Student: The target is a SWIM-type domain-containing protein from Haloferacales. Its site mixes aromatic and aliphatic side chains with charged groups and exposed backbone. How does a 64-residue minibinder cover the greasy parts while still giving the polar groups partners?

The target sequence is: MTSKPNVPNTTAESTVDAVDERDVRALTETMFVDREAPDFYRVRTQRGDEYVVDTREPACTCPDFQYRDVRCKHVRRVQFEAGELDPDTVAADVHTALDALDDRLAALAARRAEYVGLLSTIDRFERR

The starting binder sequence is: QSKRELEELLEKVKNDPEGKAIIRRFMNIAEKNFGPLDDADSPIVKKYVRMMINIYDSYKEEKQ

Backbone model:
């Protein structure tokens, strides 16, 4: 009837990391996308920075891509706007992360209640 | 090699004002991000030169 909790704590930072920050920034940051040529886009940020995105490689002129060779938020933004990347995949990741956070909150609340109860036990012991 | 490729590109766009404007905007963007593109052997400069060539080729295809 009872089960054994032996799963590693996957609800910690690994679950928070399941939501790719570059996807979040691509969706939430103010960016203006203009087409320069087929498959090439100019991306202007809120701070006034400008970058060029090639959607085929893909590639971007930004430091994140140039130094880390990763799909940066600018490439992802263009992919979202072109319909090549679906924002609902990010929403699914967020829902997973929220479920894990709810579990952590419940566990912390239970732990807090244990310590409150311990104080009461100690008080009763000392009044004997 | 990147210097030679860049010089060839600049020669190609010489008589193409619209194509030249596209390349000029790209170069301005690149220089704002990383400073003057003087080191032709830099991995960053090599990537930028390749991207400029590809943008111009894509633009030319659309014009035909």
């Amino acid at each position: 009837m009872t089960s054994k909790p032996n799963v590693p704590n996957t609800t910690a930072e690994s679950t928070v990391d399941a939501v790719d920050e570059r996807d979040v920034r691509a969706l939430t940051e103010t960016m203006f996308v203009d087409r320069e040529a087929p498959d090439f886009y100019r991306v202007r940020t809120q701070r006034g920075d400008e970058y060029v995105v090639d959607t085929r490689e893909p590639a971007c002129t930004c430091p994140d891509f140039q130094y880390r060779d990763v799909r940066c938020k600018h490439v992802r933004r263009v992919q979202f706007e072109a319909g090549e990347l679906d924002p609902d995949t990010v929403a699914a990741d967020v829902h997973t992360a929220l479920d894990a956070l709810d579990d952590r909150l419940a566990a912390l609340a239970a732990r807090r209640a244990e310590y409150v109860g311990l104080l009461s036990t100690i008080d009763r012991f000392e009044r004997r | 090699q990147s210097k030679r490729e860049l010089e060839e590109l600049l020669e190609k766009v010489k008589n193409d004002p619209e194509g030249k404007a596209i390349i000029r905007r790209f170069m301005n963007i690149a220089e704002k991000n990383f400073g003057p593109l003087d080191d032709a052997d830099s991995p960053i400069v090599k990537k930028y030169v390749r991207m400029m060539i590809n943008i111009y080729d894509s633009y030319k295809e659309e014009k035909q």

Tutor: We can compare designs, each made by swapping residues in the best one so far, the template. All the structures and effects come from computation, and none from experiment. The binder meets the target with its second and third helices.

Student: The first design combines I22L and R25P in helix 2 with Y48M and N54S in helix 3. Binder I22 grazes target E36, and R25 forms a salt bridge with that glutamate while sitting near the like-charged target R42. Binder Y48 lies against target T61 and hydrogen-bonds to its backbone, and N54 just reaches target F40 and R56. What happens?

Tutor: It ranks far worse, so the start remains the template. It has no reliable placement on the target from which to read contacts. Proline is a plausible culprit, since it disrupts helices and cannot keep the salt bridge, but the swaps cannot be judged separately here.

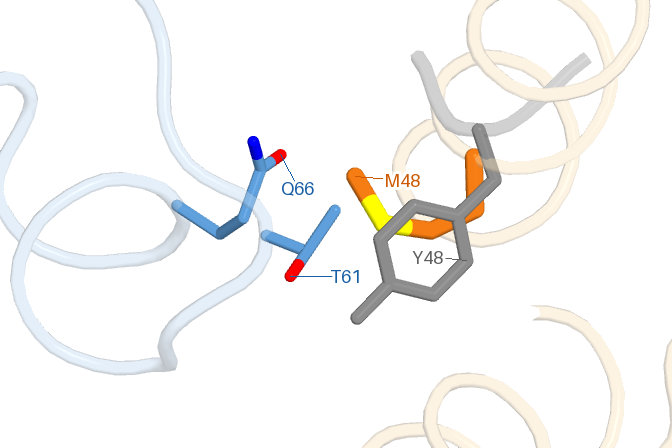
The Y48M swap is shown near target T61 and Q66, with the old side chain gray, the new one orange and target residues blue. Dashes in these pictures mark polar contacts in a single prediction; only those that persist from model to model count as bonds in the text.

Student: What about I22N alone, replacing the isoleucine that grazes target E36?

Tutor: That design is expected to be a weaker binder, and I22 stays. Its position on the target is uncertain. Asparagine is short, polar and a poor helix former, so it may support helix 2 less well.

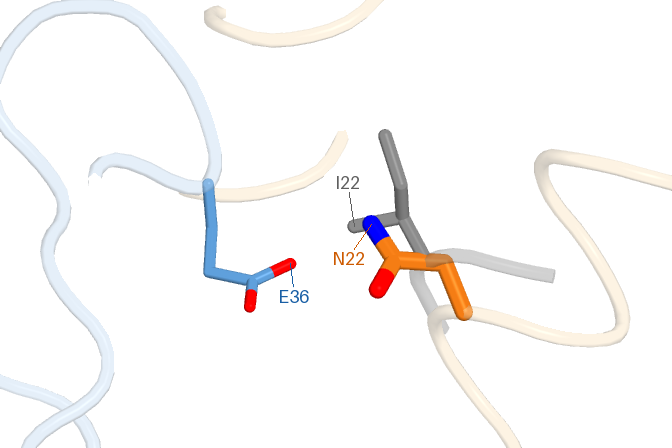
The I22N swap is shown beside target E36.

Student: And N54S alone, where the asparagine makes only glancing contact with target F40 and R56?

Tutor: It ranks far better and becomes the template. Binder S54 rests against the ring of target F40. In this setting, a smaller side chain may let helix 3 settle more comfortably, although so modest a change in contacts does not fully explain the gain.

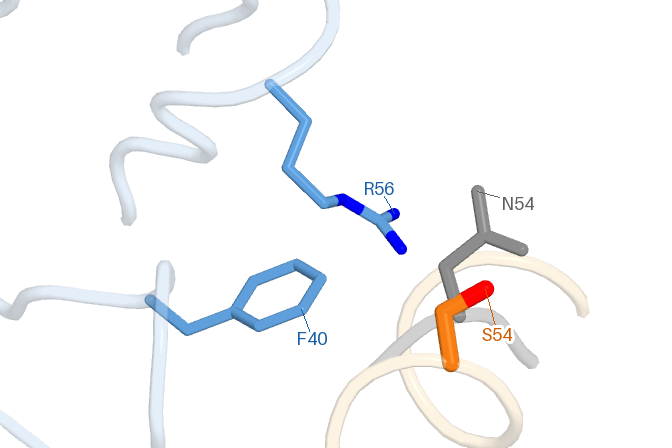
The N54S swap is shown with target F40 and R56.

Student: Next door, binder I55 also leans on target F40. How does I55L fare?

Tutor: A stronger binder is expected, and L55 joins S54 in the template. Leucine keeps the F40 contact. Elsewhere, binder I22, F34 and I44 gain packing against target E36, P63 and Y67 respectively, while hydrogen bonds from binder N33 to target T61 and from binder K47 to target Q66 are lost. Leucine branches farther from the backbone and suits helices better, which may allow a snugger overall fit.

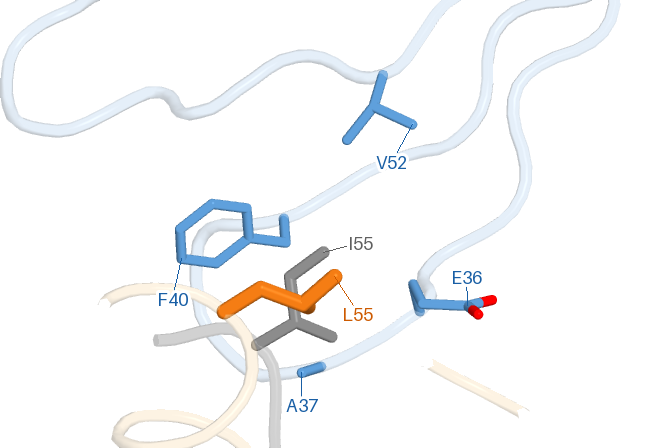
The I55L swap is shown among target E36, A37, F40 and V52.

Student: Binder M51, in helix 3, lies across the target loop residues A59, C60 and T61. What does M51I do?

Tutor: The design ranks far worse, so methionine stays. No dependable complex is predicted. Flexible methionine can follow the contour of a loop, and the shorter, branched isoleucine may fit poorly among the particular neighbors it has in this template.

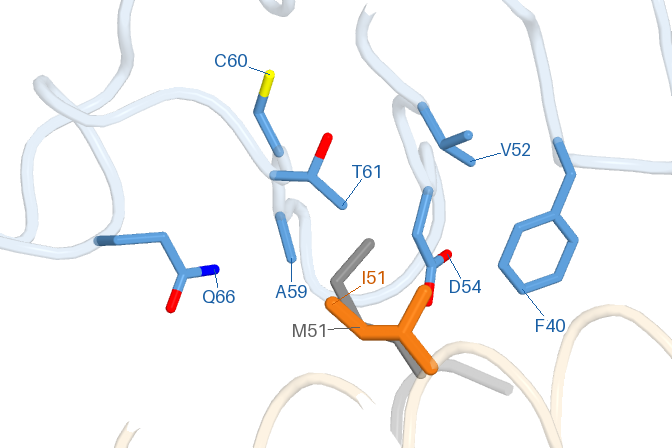
The M51I swap is shown with target residues including A59, C60 and T61.

Student: Now take A40F, Y48D, S54N and K60L together. Binder A40, in a loop, and K60, in helix 3, have no lasting target contact. Binder Y48 touches target T61 and Q66 and hydrogen-bonds to the T61 backbone, while S54 rests on target F40.

Tutor: This combination ranks better, and all four swaps enter the template. Binder D48 hydrogen-bonds to target Q66, and the restored N54 now sits against target F40. The binder's own F40 and L60 make no steady contact. Binder F34 also gains contact with target C62, I44 with target Q66, and M51 with target V52. Removing the bulky tyrosine may let these neighbors settle in, but no single swap can take the credit. Evidently serine is not essential at position 54.

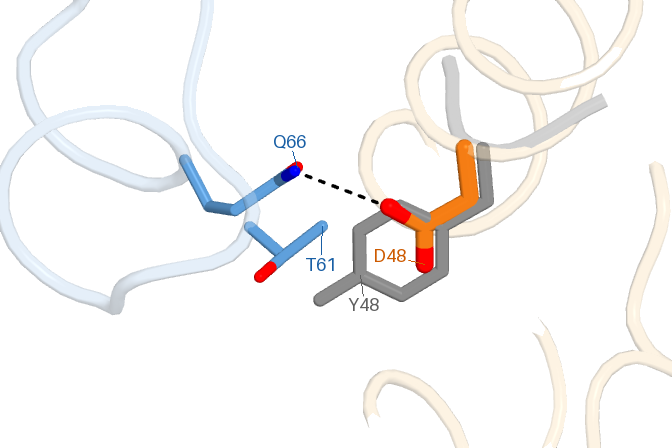
The Y48D swap is shown with target T61 and Q66.

Student: Binder I22 now lies against target E36. What comes of I22K?

Tutor: The ranking is essentially unchanged, and the template keeps isoleucine. Binder K22 retains the packing and adds a salt bridge to E36 and a hydrogen bond to its backbone, while binder N33 gains a hydrogen bond to target T61. The cost of taking charged groups out of water and restraining a flexible lysine may cancel what those bonds offer.

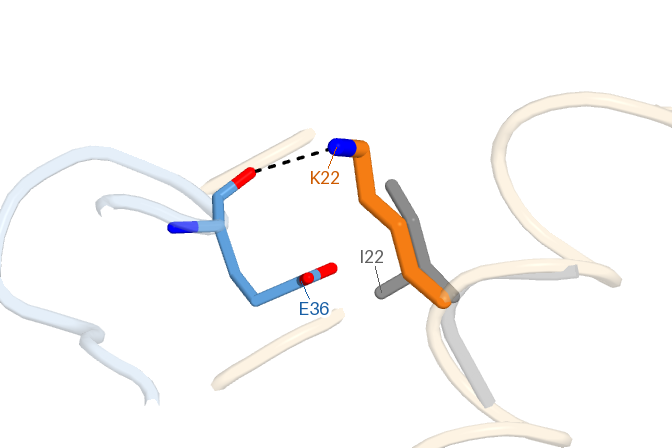
The I22K swap is shown next to target E36.

Student: Binder F34, in helix 2, nestles against target C62, P63, Q66 and Y67. How about F34H?

Tutor: It is expected to be a much weaker binder, so F34 is retained. The prediction cannot place this design with confidence. Histidine is also a ring, but smaller and more polar, and it probably makes a poor partner for the nonpolar faces of the target's proline and tyrosine.

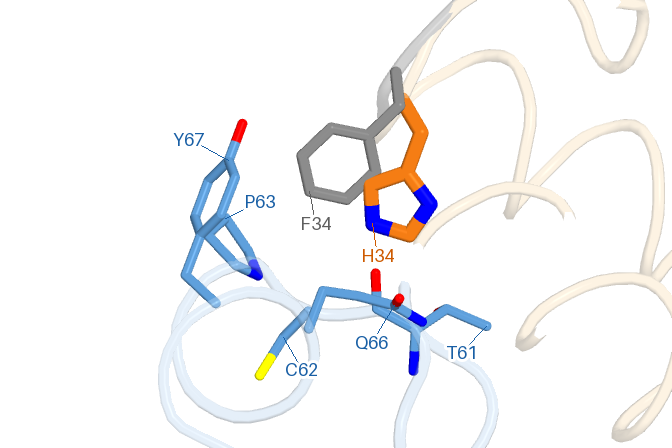
The F34H variant is laid onto the earlier design's pose, near target T61, C62, P63, Q66 and Y67.

Student: Binder Y59, in helix 3, only brushes target A37. What happens with Y59V?

Tutor: It ranks far worse and is dropped, with no trustworthy bound arrangement. That faint contact does not explain the loss. Tyrosine may support the binder's own fold, or valine, which branches close to the backbone, may unsettle the helix.

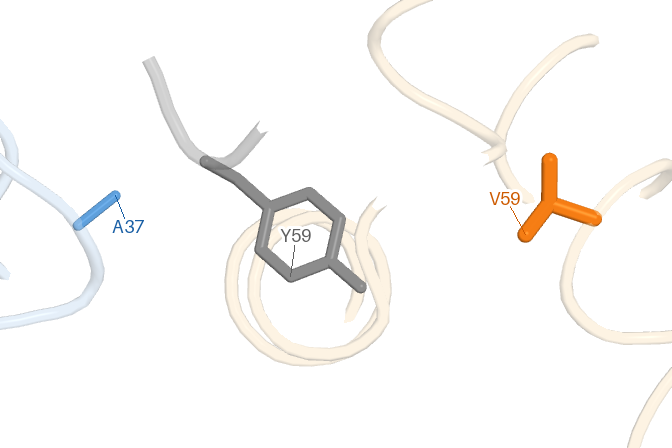
The Y59V variant is laid onto the earlier design's pose, beside target A37.

Student: Back in helix 2, binder F26 covers target V52 and T61. What is the effect of F26S?

Tutor: A weaker binder is expected, so the template stands. Serine hardly reaches V52 and no longer meets T61, and the salt bridge from binder K47 to target D69 disappears. The small polar side chain probably leaves unfilled the space that the ring occupies.

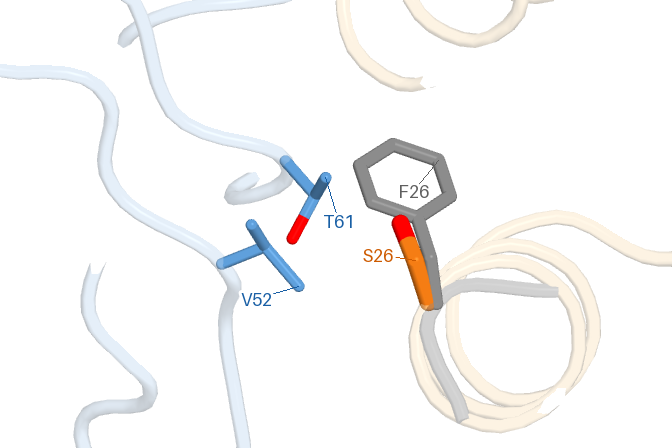
The F26S swap is shown with target V52 and T61.

Student: Another design combines I22Y, N33W, M51K and E62W. Binder I22 touches target E36, and N33 meets target Y51 and hydrogen-bonds to the backbone of target E50. Binder M51 spans target V52, A59, C60 and T61, while E62 forms a salt bridge with target R35 and touches target P38. How does it rank?

Tutor: Far worse, and none of its swaps is kept. Its contacts cannot be read reliably. The tryptophans replace side chains that have polar partners, and lysine brings a charge to a largely nonpolar patch. Any of these, or the tyrosine, could contribute.

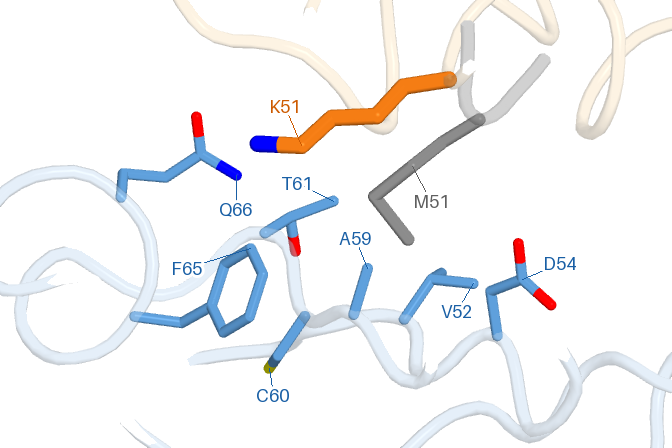
The M51K swap is shown with target residues including V52, A59, C60 and T61.

Student: Binder K47, in helix 3, lies along target Q66, hydrogen-bonds to its backbone and forms a salt bridge with target D69. What follows from K47E?

Tutor: The design is expected to be a far weaker binder, and lysine stays. No clear binding mode emerges. Charge reversal likely turns attraction to D69 into repulsion, and glutamate cannot donate a hydrogen bond as lysine does.

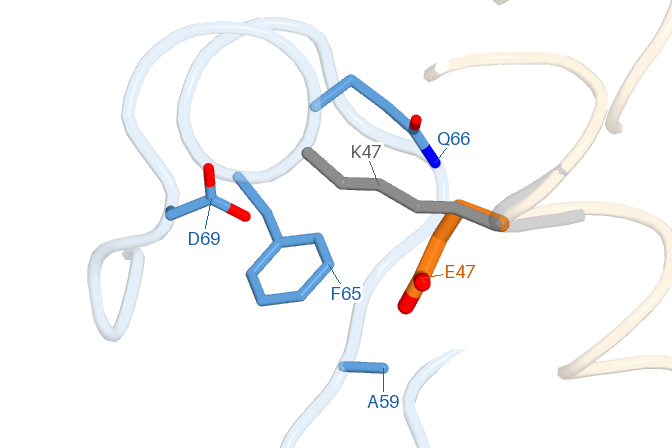
The K47E variant is laid onto the earlier design's pose, near target A59, F65, Q66 and D69.

Student: What about I22L, R25K, I44L and K47R together? Binder I22 touches target E36, and R25 pairs with E36 while lying against target R42. Binder I44 rests on target Q66 and Y67, and K47 engages target Q66 and D69.

Tutor: This design ranks far worse, leaving the template as it is. Binder L22 only skims E36, and K25 keeps its salt bridge and stays near the positive R42 but no longer packs against it. Binder L44 keeps the same partners. Binder R47 still pairs with D69 and touches Q66, but its backbone hydrogen bond moves to target F65. With so much preserved, the contacts explain the loss poorly. Small changes of shape may add up even when each swap conserves the chemistry.

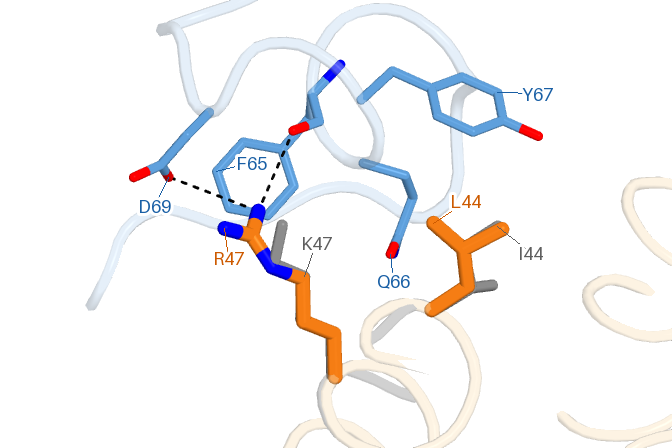
The K47R and I44L swaps are shown with target F65, Q66, Y67 and D69.

Student: How does F26T do, replacing the binder ring that covers target V52 and T61?

Tutor: It ranks worse, and F26 remains. Threonine holds on to V52 but loses T61. As with serine, the likely reason is too little nonpolar bulk to span both.

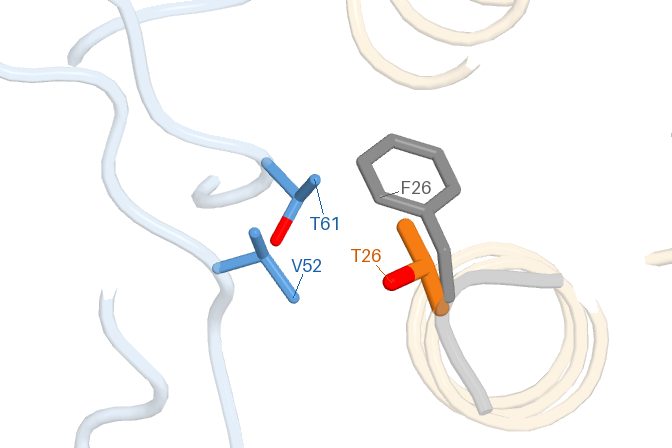
The F26T swap is shown with target V52 and T61.

Student: What does M51I do in the present template, where the methionine meets target V52, A59, C60 and T61?

Tutor: This time it ranks about the same, and M51 is kept. Isoleucine touches A59 and C60 but gives up V52 and T61. Meanwhile binder L55 reaches target E36, and binder E61 forms a salt bridge with target R56, which may compensate. The same swap is very costly in the earlier template, so its effect appears to depend on the surrounding sequence.

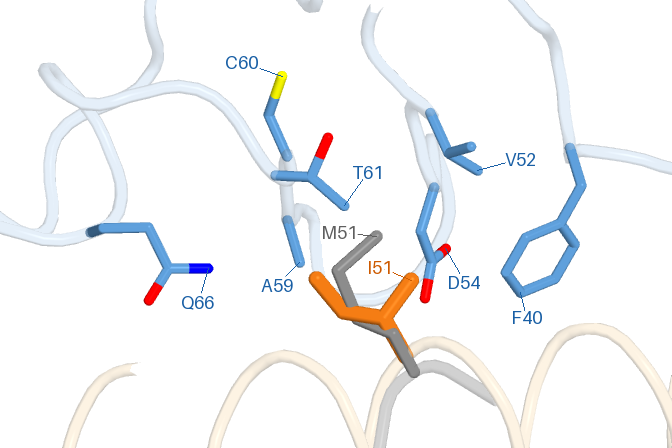
The M51I swap is shown with target residues including V52, A59, C60 and T61.

Student: Binder S58, in helix 3, hydrogen-bonds to the backbone of target P38 and touches target F40. What about S58L?

Tutor: It comes out roughly level with the template, which keeps serine. Leucine loses the hydrogen bond but lies against both P38 and F40, and binder M51 also reaches target F40. Added nonpolar contact seems to balance the lost bond.

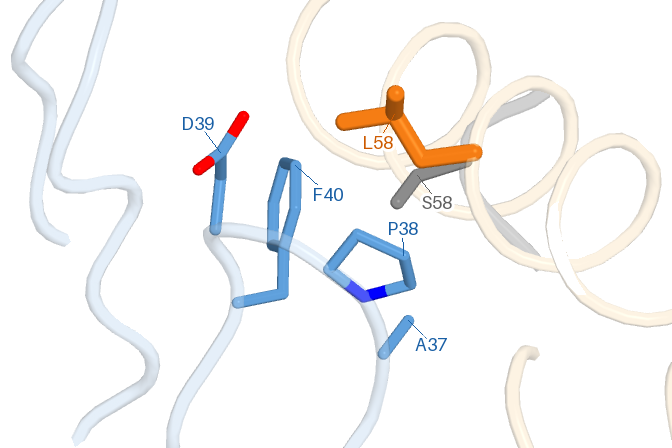
The S58L swap is shown with target A37, P38, D39 and F40.

Student: Which design is best overall?

Tutor: The one carrying A40F, Y48D, I55L and K60L, with position 54 back at its original asparagine. It ranks far better than the start, and its interface is predicted with confidence.

Its sequence is: QSKRELEELLEKVKNDPEGKAIIRRFMNIAEKNFGPLDDFDSPIVKKDVRMMINLYDSYLEEKQ

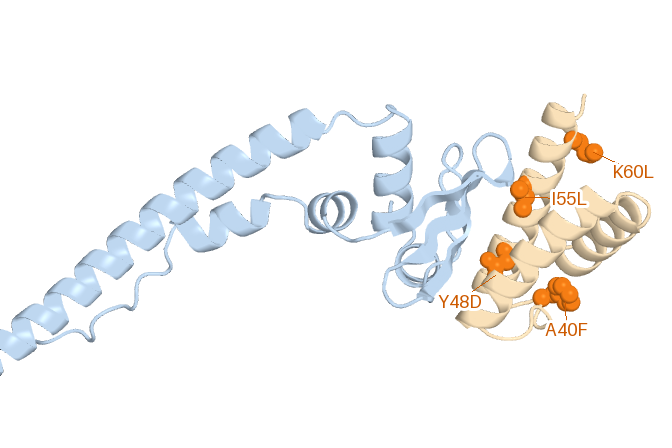
The whole final complex is shown with the target pale blue, the binder pale orange and the side chains that differ from the start as orange spheres.

Student: So what does this target want from a binder?

Tutor: The predictions favor a nonpolar face spread over two helices. Phenylalanine suits binder position 26, over target V52 and T61, and position 34, against target P63 and Y67. Leucine at 55 suits target F40, and methionine at 51 fits the target loop from A59 to T61, with isoleucine tolerated in only one setting. Binder I29 and I44 extend this face, though neither is varied alone.

Around it, the predictions favor complementary polar groups, most clearly lysine at binder position 47 for target Q66 and D69. The modelled interface also pairs binder R25 with target E36, E62 with target R35, D48 with target Q66, and N33 with the backbone of target E50. There is some freedom at binder position 22, which takes isoleucine or lysine, and at 58, which takes serine or leucine.

In the binder, the predictions argue against small polar residues at 26, histidine at 34, a negative charge at 47, asparagine at 22 and valine in place of Y59. They also caution against assuming that a faint contact is dispensable, or that several conservative swaps together are harmless.